Nanobody substitutions against HxsD

The target was HxsD, a His-Xaa-Ser system protein from Alteromonadales, and the sequence used may be a single domain of it. The binder was a nanobody (VHH) of 117 residues.

Target sequence: MNGIKIRDISNTEVVVIDTNMYSLAEVQASAYLYTEFASFNFKSEKDSIAVEIVSFPNSDLRADDISHLFKNQLFMESLRTTISKKTEIERNLILAYAFSNTPLVG

Starting nanobody: DVQLVESGGGVVQPGGSLRLSCVASGYTSSIILIGWYRQAPGKEREKVAHILSFGVIHYADSAKGRFTISRDESKNTVYLQMNSLRPEDTAAYYCRALKPGPGGNYWGQGTLVTVSS

Predicted complex (target, then binder):
């Protein structure tokens, strides 16, 4: 293995995430799906997270492709969170109603 | 689970053409990359071409200008049109699909392409 190497910036992308729009949990969940292809480094700021994406040398995916996939996944994670919160009360009421009308057996 | 079935391989003379097909079935909605790799005897498997889910296409240098990858979404099929074939293109050609997350690599069984006089 070579000694300490200065990072190869040509395989690097940086995505800046507004933490008023996305949670750290959503950012981490989205990055997790692509860790086979790149390392992800997070640098916290006041209202943002800088996500540094460094593709591995023999990666099947380029850093710019991973950046695109990551941003799309982050949107999907945020949408899933929003839908889950919005429907939680309705699901709980439906289940409570179904449970209260179902006789206990056994 | 994703299943990939390649077809279209065969024996062809130098300068000839072949079209490979890869039919994807199973749980295909989350595929982020589908494409073609090849492995010649005694060599490492190498990328030939792939299509990303957002439409971007990448070719290996050895394929540029001679090979074209395309997709027919209605048939869940990816094609590799190979023109101006050379003896060094002789290899087993494999279809690959990638889903995000661990264990998301899927490979077909391969189709053999032989380019010889």
């Amino acid at each position: 293995m070579n000694g300490i190497k200065i990072r190869d910036i040509s395989n690097t992308e940086v995505v800046v995430i507004d933490t008023n729009m996305y949670s750290l949990a959503e950012v981490q969940a989205s990055a997790y799906l692509y860790t086979e292809f790149a390392s992800f480094n997070f640098k916290s700021e006041k209202d943002s997270i800088a996500v540094e994406i460094v593709s591995f040398p023999n990666s099947d995916l380029r850093a710019d492709d991973i950046s695109h996939l990551f941003k799309n996944q982050l949107f999907m994670e945020s949408l899933r969170t929003t839908i889950s919160k919005k429907t939680e009360i309705e699901r709980n009421l439906i289940l409570a109603y179904a449970f209260s009308n179902t006789p206990l057996v056994g | 689970d994703v299943q990939l079935v390649e077809s279209g391989g065969g024996v062809v003379q130098p300068g000839g053409s072949l079209r490979l097909s890869c039919v994807a079935s199973g749980y295909t909605s989350s595929i982020i990359l589908i494409g073609w790799y090849r492995q010649a005897p005694g060599k490492e498997r190498e990328k030939v071409a792939h299509i990303l889910s957002f439409g971007v296409i990448h070719y290996a240098d050895s394929a540029k200008g001679r090979f074209t990858i395309s997709r027919d979404e209605s048939k869940n099929t990816v094609y590799l049109q190979m023109n101006s074939l050379r003896p060094e293109d002789t290899a087993a050609y494999y279809c690959r699909a990638l889903k995000p997350g661990p264990g998301g690599n899927y490979w077909g069984q391969g189709t053999l392409v032989t380019v010889s006089s």

The site had two neighbouring parts, each made of helix and loop: target Y32, L33, Y34, E36 and F37, and the stretch from target S59 to N72. Residues are numbered sequentially along each chain, without an antibody scheme. All structures and outcomes were computed by a predictive model, and none was measured. Each candidate was made from the best design so far, called the parent, and compared with it.

1. L52F and F54L changed two CDR2 residues that rested on target D65, with binder F54 also covering target H68 and L69. Given this pair, the model expected greatly diminished binding. No reliable complex emerged, so the loss could have come from added bulk at 52, the missing ring at 54, or both.

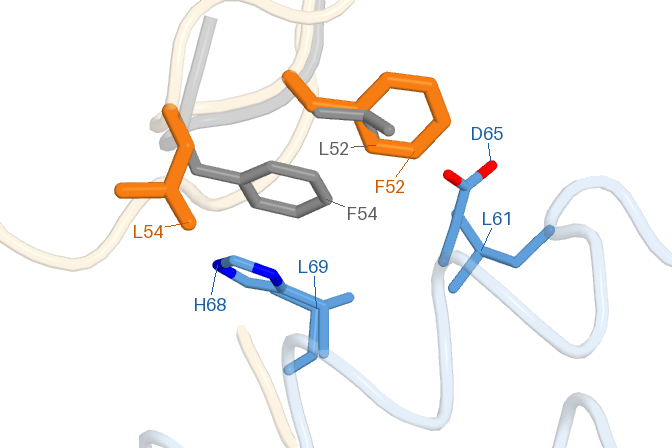
L52F and F54L are overlaid on the parent's pose, with old side chains gray, new ones orange and target L61, D65, H68 and L69 blue. The close-ups each come from a single predicted structure, whose polar contacts are dashed; the description keeps to bonds found in a majority of the models.

2. I32N and L33M were made in CDR1, where binder I32 lay against target Y34 and L69, and binder L33 against target L61. The pair probably left the nanobody binding far less tightly, according to the prediction. The model could not place it with confidence. A polar amide may suit this hydrophobic patch poorly, though I32N was not tested alone.

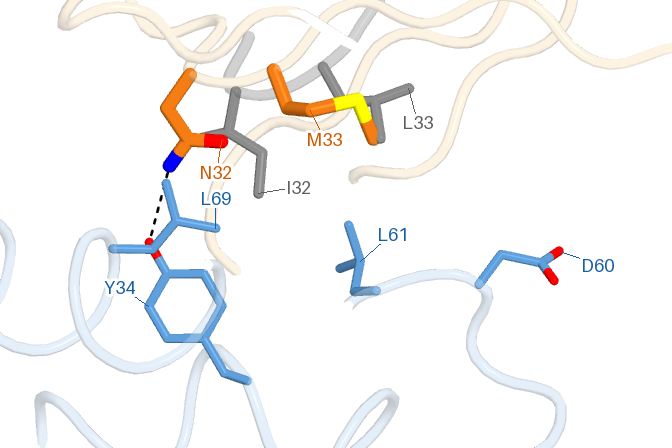
I32N and L33M are shown with target Y34, D60, L61 and L69.

3. L52N replaced the leucine on target D65, and R96D replaced the CDR3 arginine that formed a salt bridge with target D60. Were the binder to take on both, the predicted result would be a large loss of binding. Its position was uncertain. Repulsion between the new aspartate and target D60 was one plausible cause, inseparable here from the loss of the leucine.

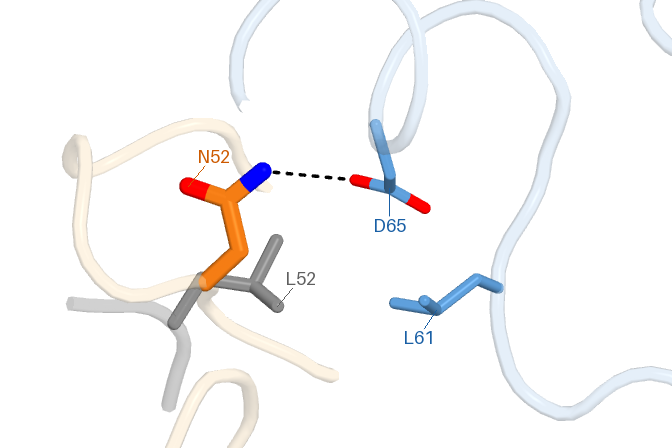
L52N is shown beside target L61 and D65.

4. F54N put a small amide in place of the ring lying across target D65, H68 and L69. Against the target, this variant was predicted to perform worse than the parent. There was no dependable structure to inspect, but asparagine presumably could not cover the helix surface as the ring had.

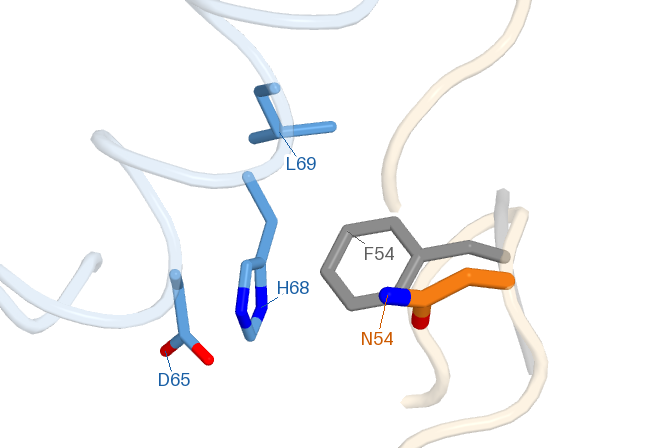
F54N appears with target D65, H68 and L69.

5. F54S removed the same ring, while L98F enlarged a CDR3 leucine that touched target F37 and L61. Given these substitutions, the model expected sharply diminished binding and settled on no clear arrangement. Candidate 4 suggested that losing the ring contributed, while the share of L98F remained unknown.

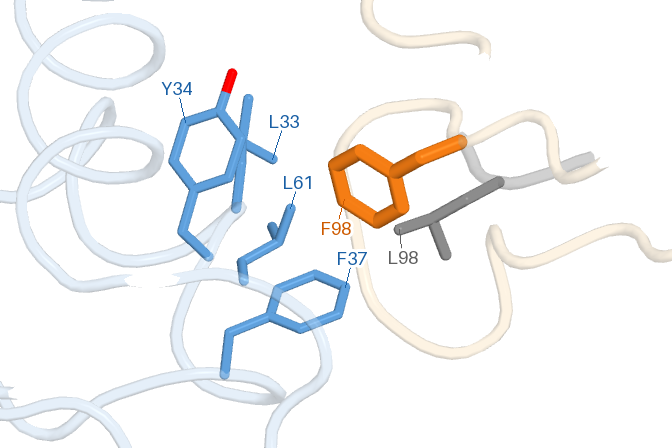
L98F is drawn among target L33, Y34, F37 and L61.

6. R96Y replaced the arginine paired with target D60, and P100V replaced a CDR3 proline resting on target L33 and Y34. In the model, they probably left the binder holding less tightly. Binder Y96 hydrogen-bonded to target D60 and V100 kept the proline's partners, but the nanobody shifted. Binder G101 traded its backbone bond with target L33 for one to E36, binder P102 left target Y32, and binder K47 reached the backbone of target D60. The charge, the proline's rigidity or both may have held CDR3 in register.

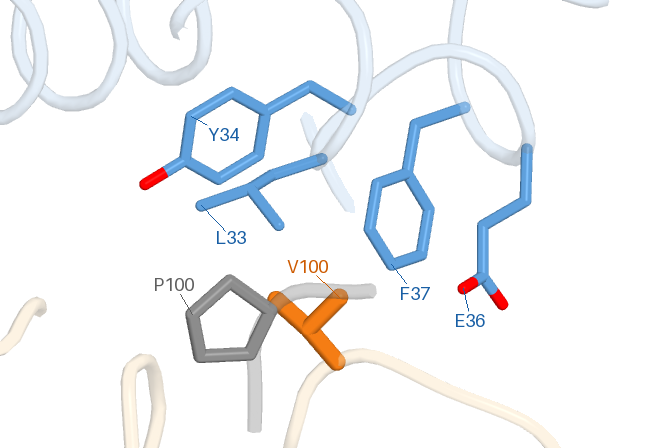
P100V is shown with target L33, Y34, E36 and F37.

7. F54Y added a hydroxyl to the ring on target D65, H68 and L69. Were the binder to take it on, the expected result would be essentially no change in binding. Tyrosine stayed against target H68 and L69 and hydrogen-bonded to D65. That bond may only have repaid the cost of displacing water, and the parent was kept.

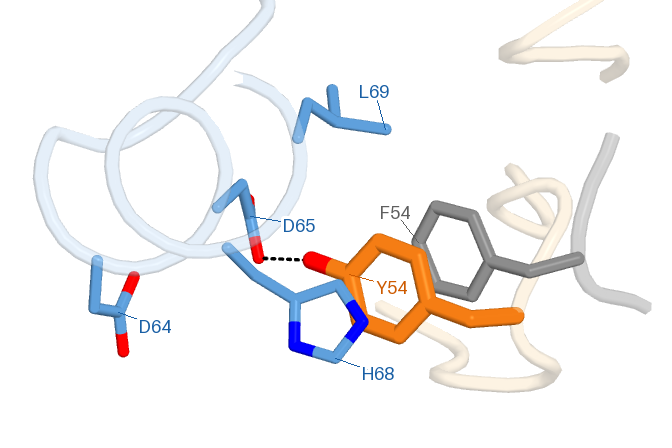
F54Y appears beside target D64, D65, H68 and L69.

8. L52D put an acid in place of the leucine touching target D65. Against the target, the variant performed far worse than the parent in the prediction. No trustworthy pose was found. A likely reason was that a nonpolar contact had given way to two neighbouring negative charges.

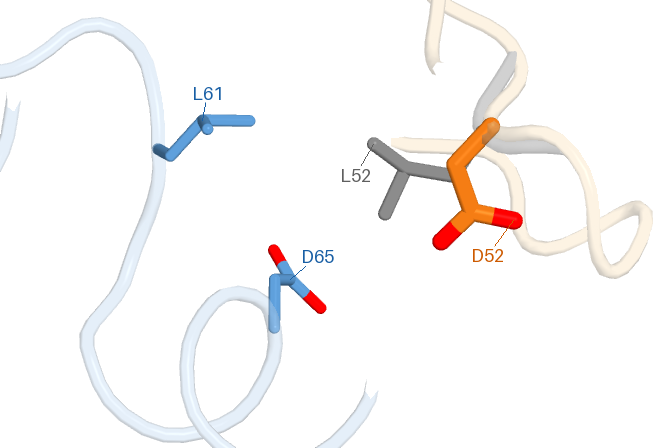
L52D is superimposed on the parent's pose near target L61 and D65.

9. R96F and N105W placed aromatic rings in CDR3, where the arginine had paired with target D60 and the asparagine had hydrogen-bonded to target E36. Given both, the model expected much weaker binding. The new contacts could not be assigned. Each acid stood to lose a polar partner, although the two effects were not separated.

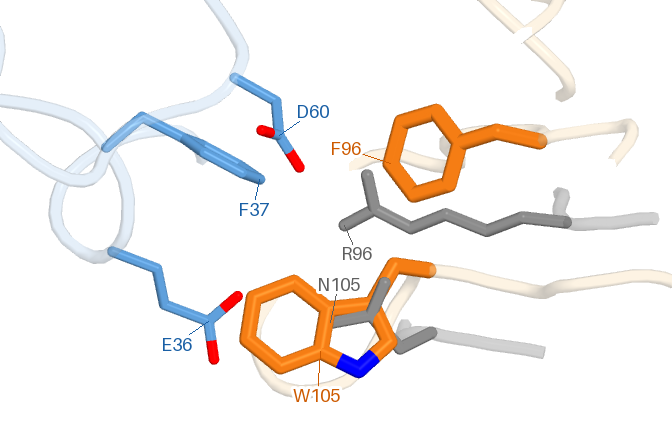
N105W and R96F are shown with target E36, F37 and D60.

10. G101A added a methyl group to a CDR3 glycine whose backbone hydrogen-bonded to that of target L33. The substitution probably left the binder holding more tightly, by the model's estimate, and this candidate became the parent. Alanine kept the bond and settled against target Y32 and L33, while binder P102 lost contact with target Y32. The methyl likely filled a small gap and may also have steadied the loop.

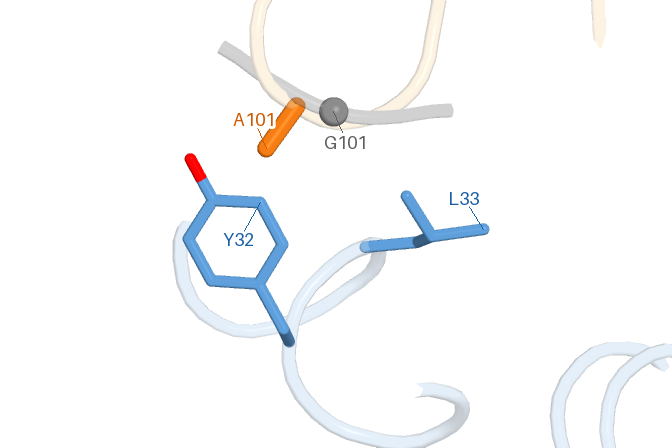
G101A is drawn next to target Y32 and L33.

11. F54L, this time alone, exchanged the ring on target D65, H68 and L69 for a branched aliphatic side chain. Were the binder to adopt it, the computed result would be a severe loss of binding. The complex was poorly defined. Since tyrosine had been tolerated, the position seemed to need a flat aromatic face, with hydrophobicity alone being insufficient.

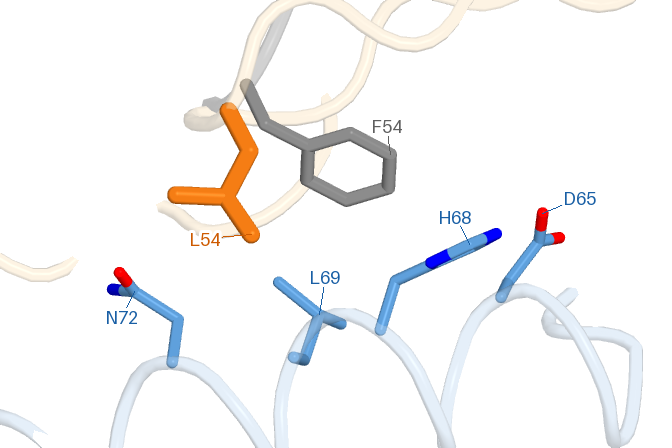
F54L is shown with target D65, H68, L69 and N72.

12. L52F, also alone, enlarged the leucine resting on target D65. This variant was predicted to perform far worse against the target than the parent, and it could not be positioned reliably. With aspartate also disfavoured, position 52 appeared to call for a nonpolar side chain of about leucine's size and shape.

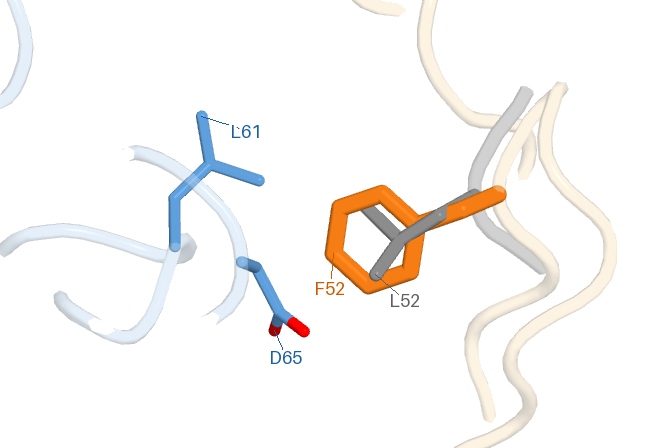
L52F is laid over the parent's pose beside target L61 and D65.

13. L33R and S53R introduced arginines where binder L33 only grazed target D60 and L61, and binder S53 in CDR2 only brushed target L69. Given the pair, the model expected heavily diminished binding. It offered no firm contacts to explain this. Long charged side chains may have been hard to fit near the target's leucines, despite the acids nearby.

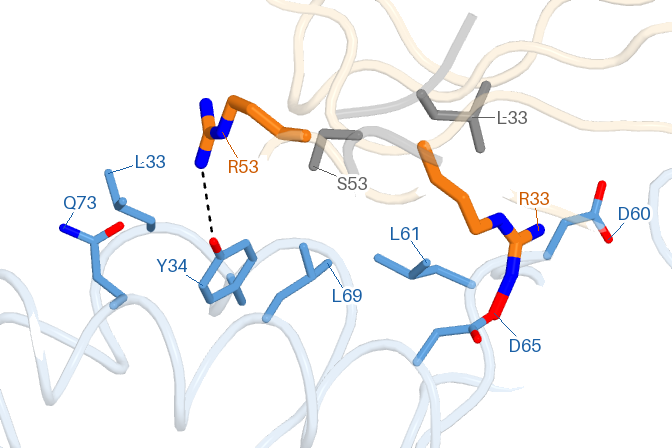
L33R and S53R appear with target residues including Y34, D60, L61, D65 and L69.

14. R96M removed the charge paired with target D60, and L98V shortened the leucine on target F37. Together they probably left the binder far more loosely bound, as modelled. No convincing pose resulted. Every candidate that replaced binder R96 had fared worse, which hinted that the salt bridge mattered, but each had carried a second substitution.

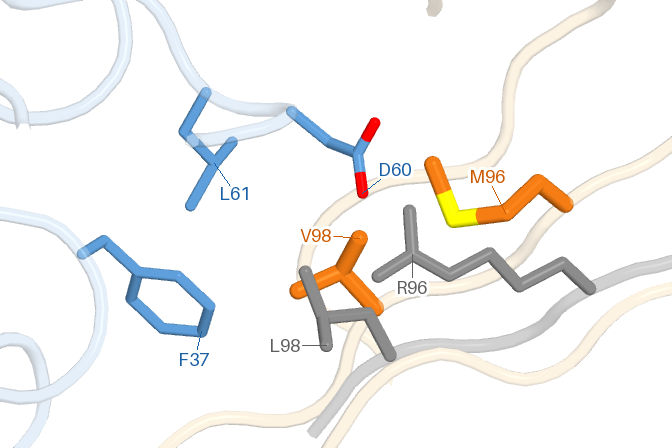
L98V and R96M are shown with target F37, D60 and L61.

15. V56A trimmed a CDR2 valine that scarcely reached target D65, and H58R replaced a histidine that lay against and hydrogen-bonded to target R62 and D65. Were the binder to take on both, the predicted result would be improved binding, so both were carried forward. Binder R58 formed a salt bridge with target D65 and lay along target R62 despite their like charges, while binder A56 had no steady contact. Target D60 gained a salt bridge from binder K47 and lost its packing with binder R96. Better charge pairing was a plausible reason, though neither substitution was isolated.

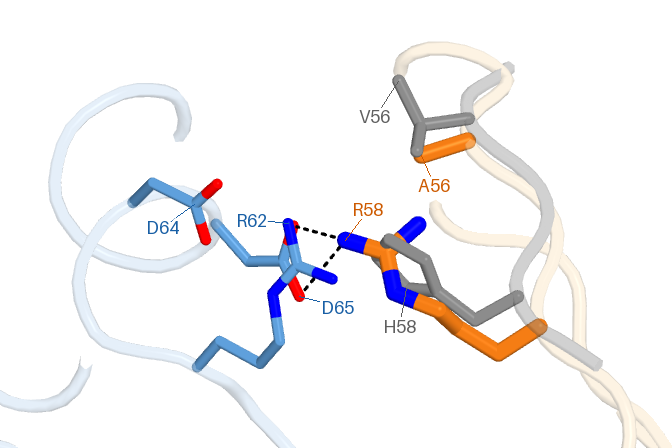
H58R and V56A are drawn with target R62, D64 and D65.

16. I32F enlarged the isoleucine that by then touched target Y34, F37 and L69, and G104R replaced a CDR3 glycine with no lasting target contact. Against the target, the variant was predicted to outperform the parent, and it became the new one. Binder F32 kept those partners and added target L61, which binder L33 now also rested on. Binder R104 found no steady partner, and the salt bridge from binder K47 disappeared. Fuller coverage of the hydrophobic patch may explain the gain, but an indirect effect of R104 could not be excluded.

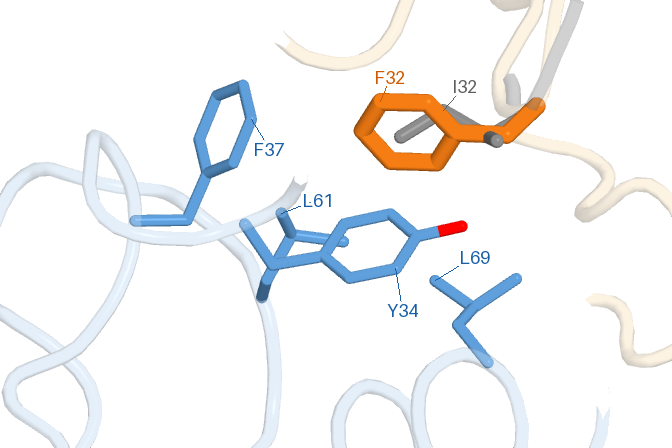
I32F is shown among target Y34, F37, L61 and L69.

17. F32W enlarged the ring among target Y34, F37, L61 and L69, while R58P replaced the arginine that met target R62 and D65. Given these two, the model expected greatly reduced binding and left the pose unresolved. Tryptophan may have been too large, and proline could not form the salt bridge and may have distorted the strand.

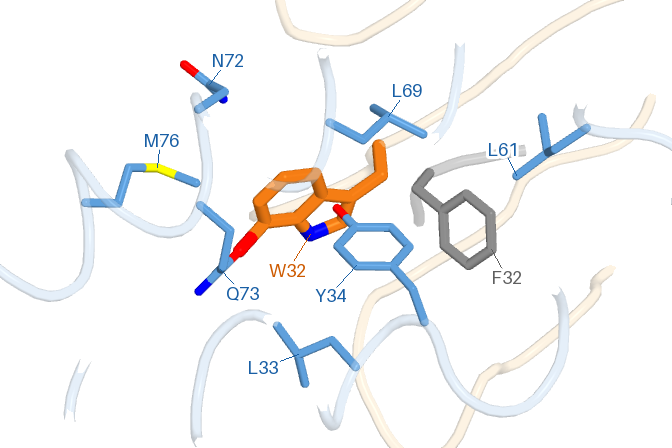
F32W appears with target residues including Y34, L61, L69 and N72.

18. F54Y was combined with L98Y, changing the ring on target D65, H68 and L69 and the leucine on target F37. The pair probably left the binder holding much less tightly, in the model's view. Binder Y54 behaved as before, and binder Y98 met target E36 and F37, hydrogen-bonding to the acid. Binder L52 reached target L61, and binder R58 paired with target D64. However, binder P100 left target Y34, and binder A101 lost both target Y32 and its backbone bond to target L33. Because F54Y had been neutral in an earlier parent, the bulkier residue at 98 was the likelier cause, perhaps by displacing CDR3.

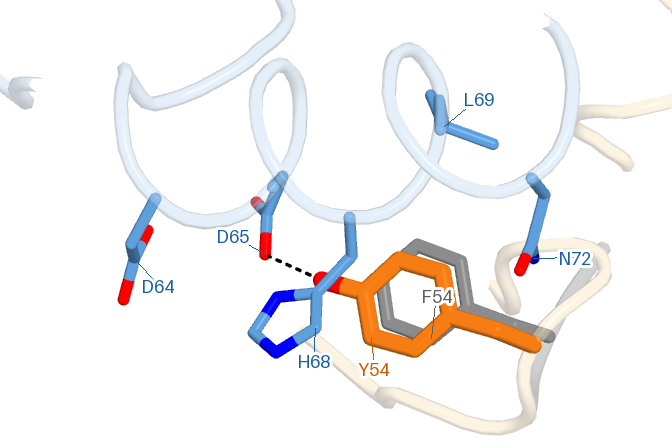
F54Y is shown with target D64, D65, H68, L69 and N72.

19. F54S removed the ring from target D65, H68 and L69, and G103T replaced a CDR3 glycine whose backbone bonded to target E36. The variant was predicted to perform worse than the parent. Binder S54 touched target H68 and N72, while binder T103 kept the backbone bond, added a side-chain bond to target E36 and met target F37. Binder K47, L52 and A56 picked up target D60, L69 and H68, respectively. These gains apparently did not offset the missing ring and the contacts lost between binder L33 and target L61, binder P100 and target Y34, and the backbones of binder A101 and target L33.

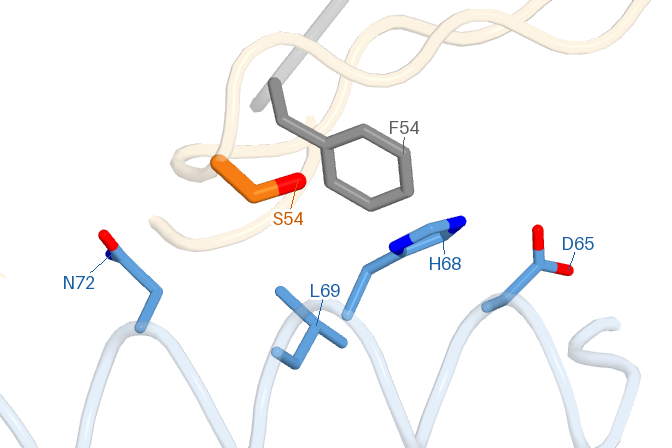
F54S is drawn beside target D65, H68, L69 and N72.

The best design overall was candidate 16, which carried I32F, V56A, H58R, G101A and G104R. Its predicted binding was far better than that of the starting nanobody, and its interface was modelled with moderate confidence.

Final nanobody: DVQLVESGGGVVQPGGSLRLSCVASGYTSSIFLIGWYRQAPGKEREKVAHILSFGAIRYADSAKGRFTISRDESKNTVYLQMNSLRPEDTAAYYCRALKPAPGRNYWGQGTLVTVSS

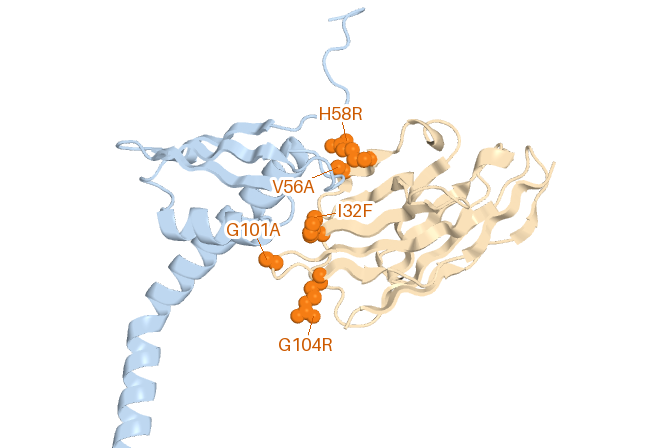
The whole final complex is shown with the target pale blue, the binder pale orange and the side chains that differ from the start as orange spheres.

For this target, the predictions favoured a hydrophobic centre bordered by charge pairs. In the centre, phenylalanine at binder position 32 covered target Y34, F37, L61 and L69, and phenylalanine or tyrosine at 54 lay on target H68 and L69, with binder leucines at 33, 52 and 98 around them. At the border, binder arginines at 58 and 96 paired with target D65 and D60, and framework Y37 hydrogen-bonded to the latter. In CDR3, proline at 100 and alanine at 101 held the target's Y32 to Y34 segment, including a backbone bond to target L33.

The predictions disfavoured a nonaromatic residue at binder position 54 and an acid or a ring at 52. On the weaker evidence of paired substitutions, they also argued against a polar or oversized residue at 32, arginines at 33 and 53, proline at 58, removing the positive charge at 96, and resizing the leucine at 98. Extra hydrogen bonds brought no predicted benefit in candidates where CDR3 lost its backbone bond to target L33.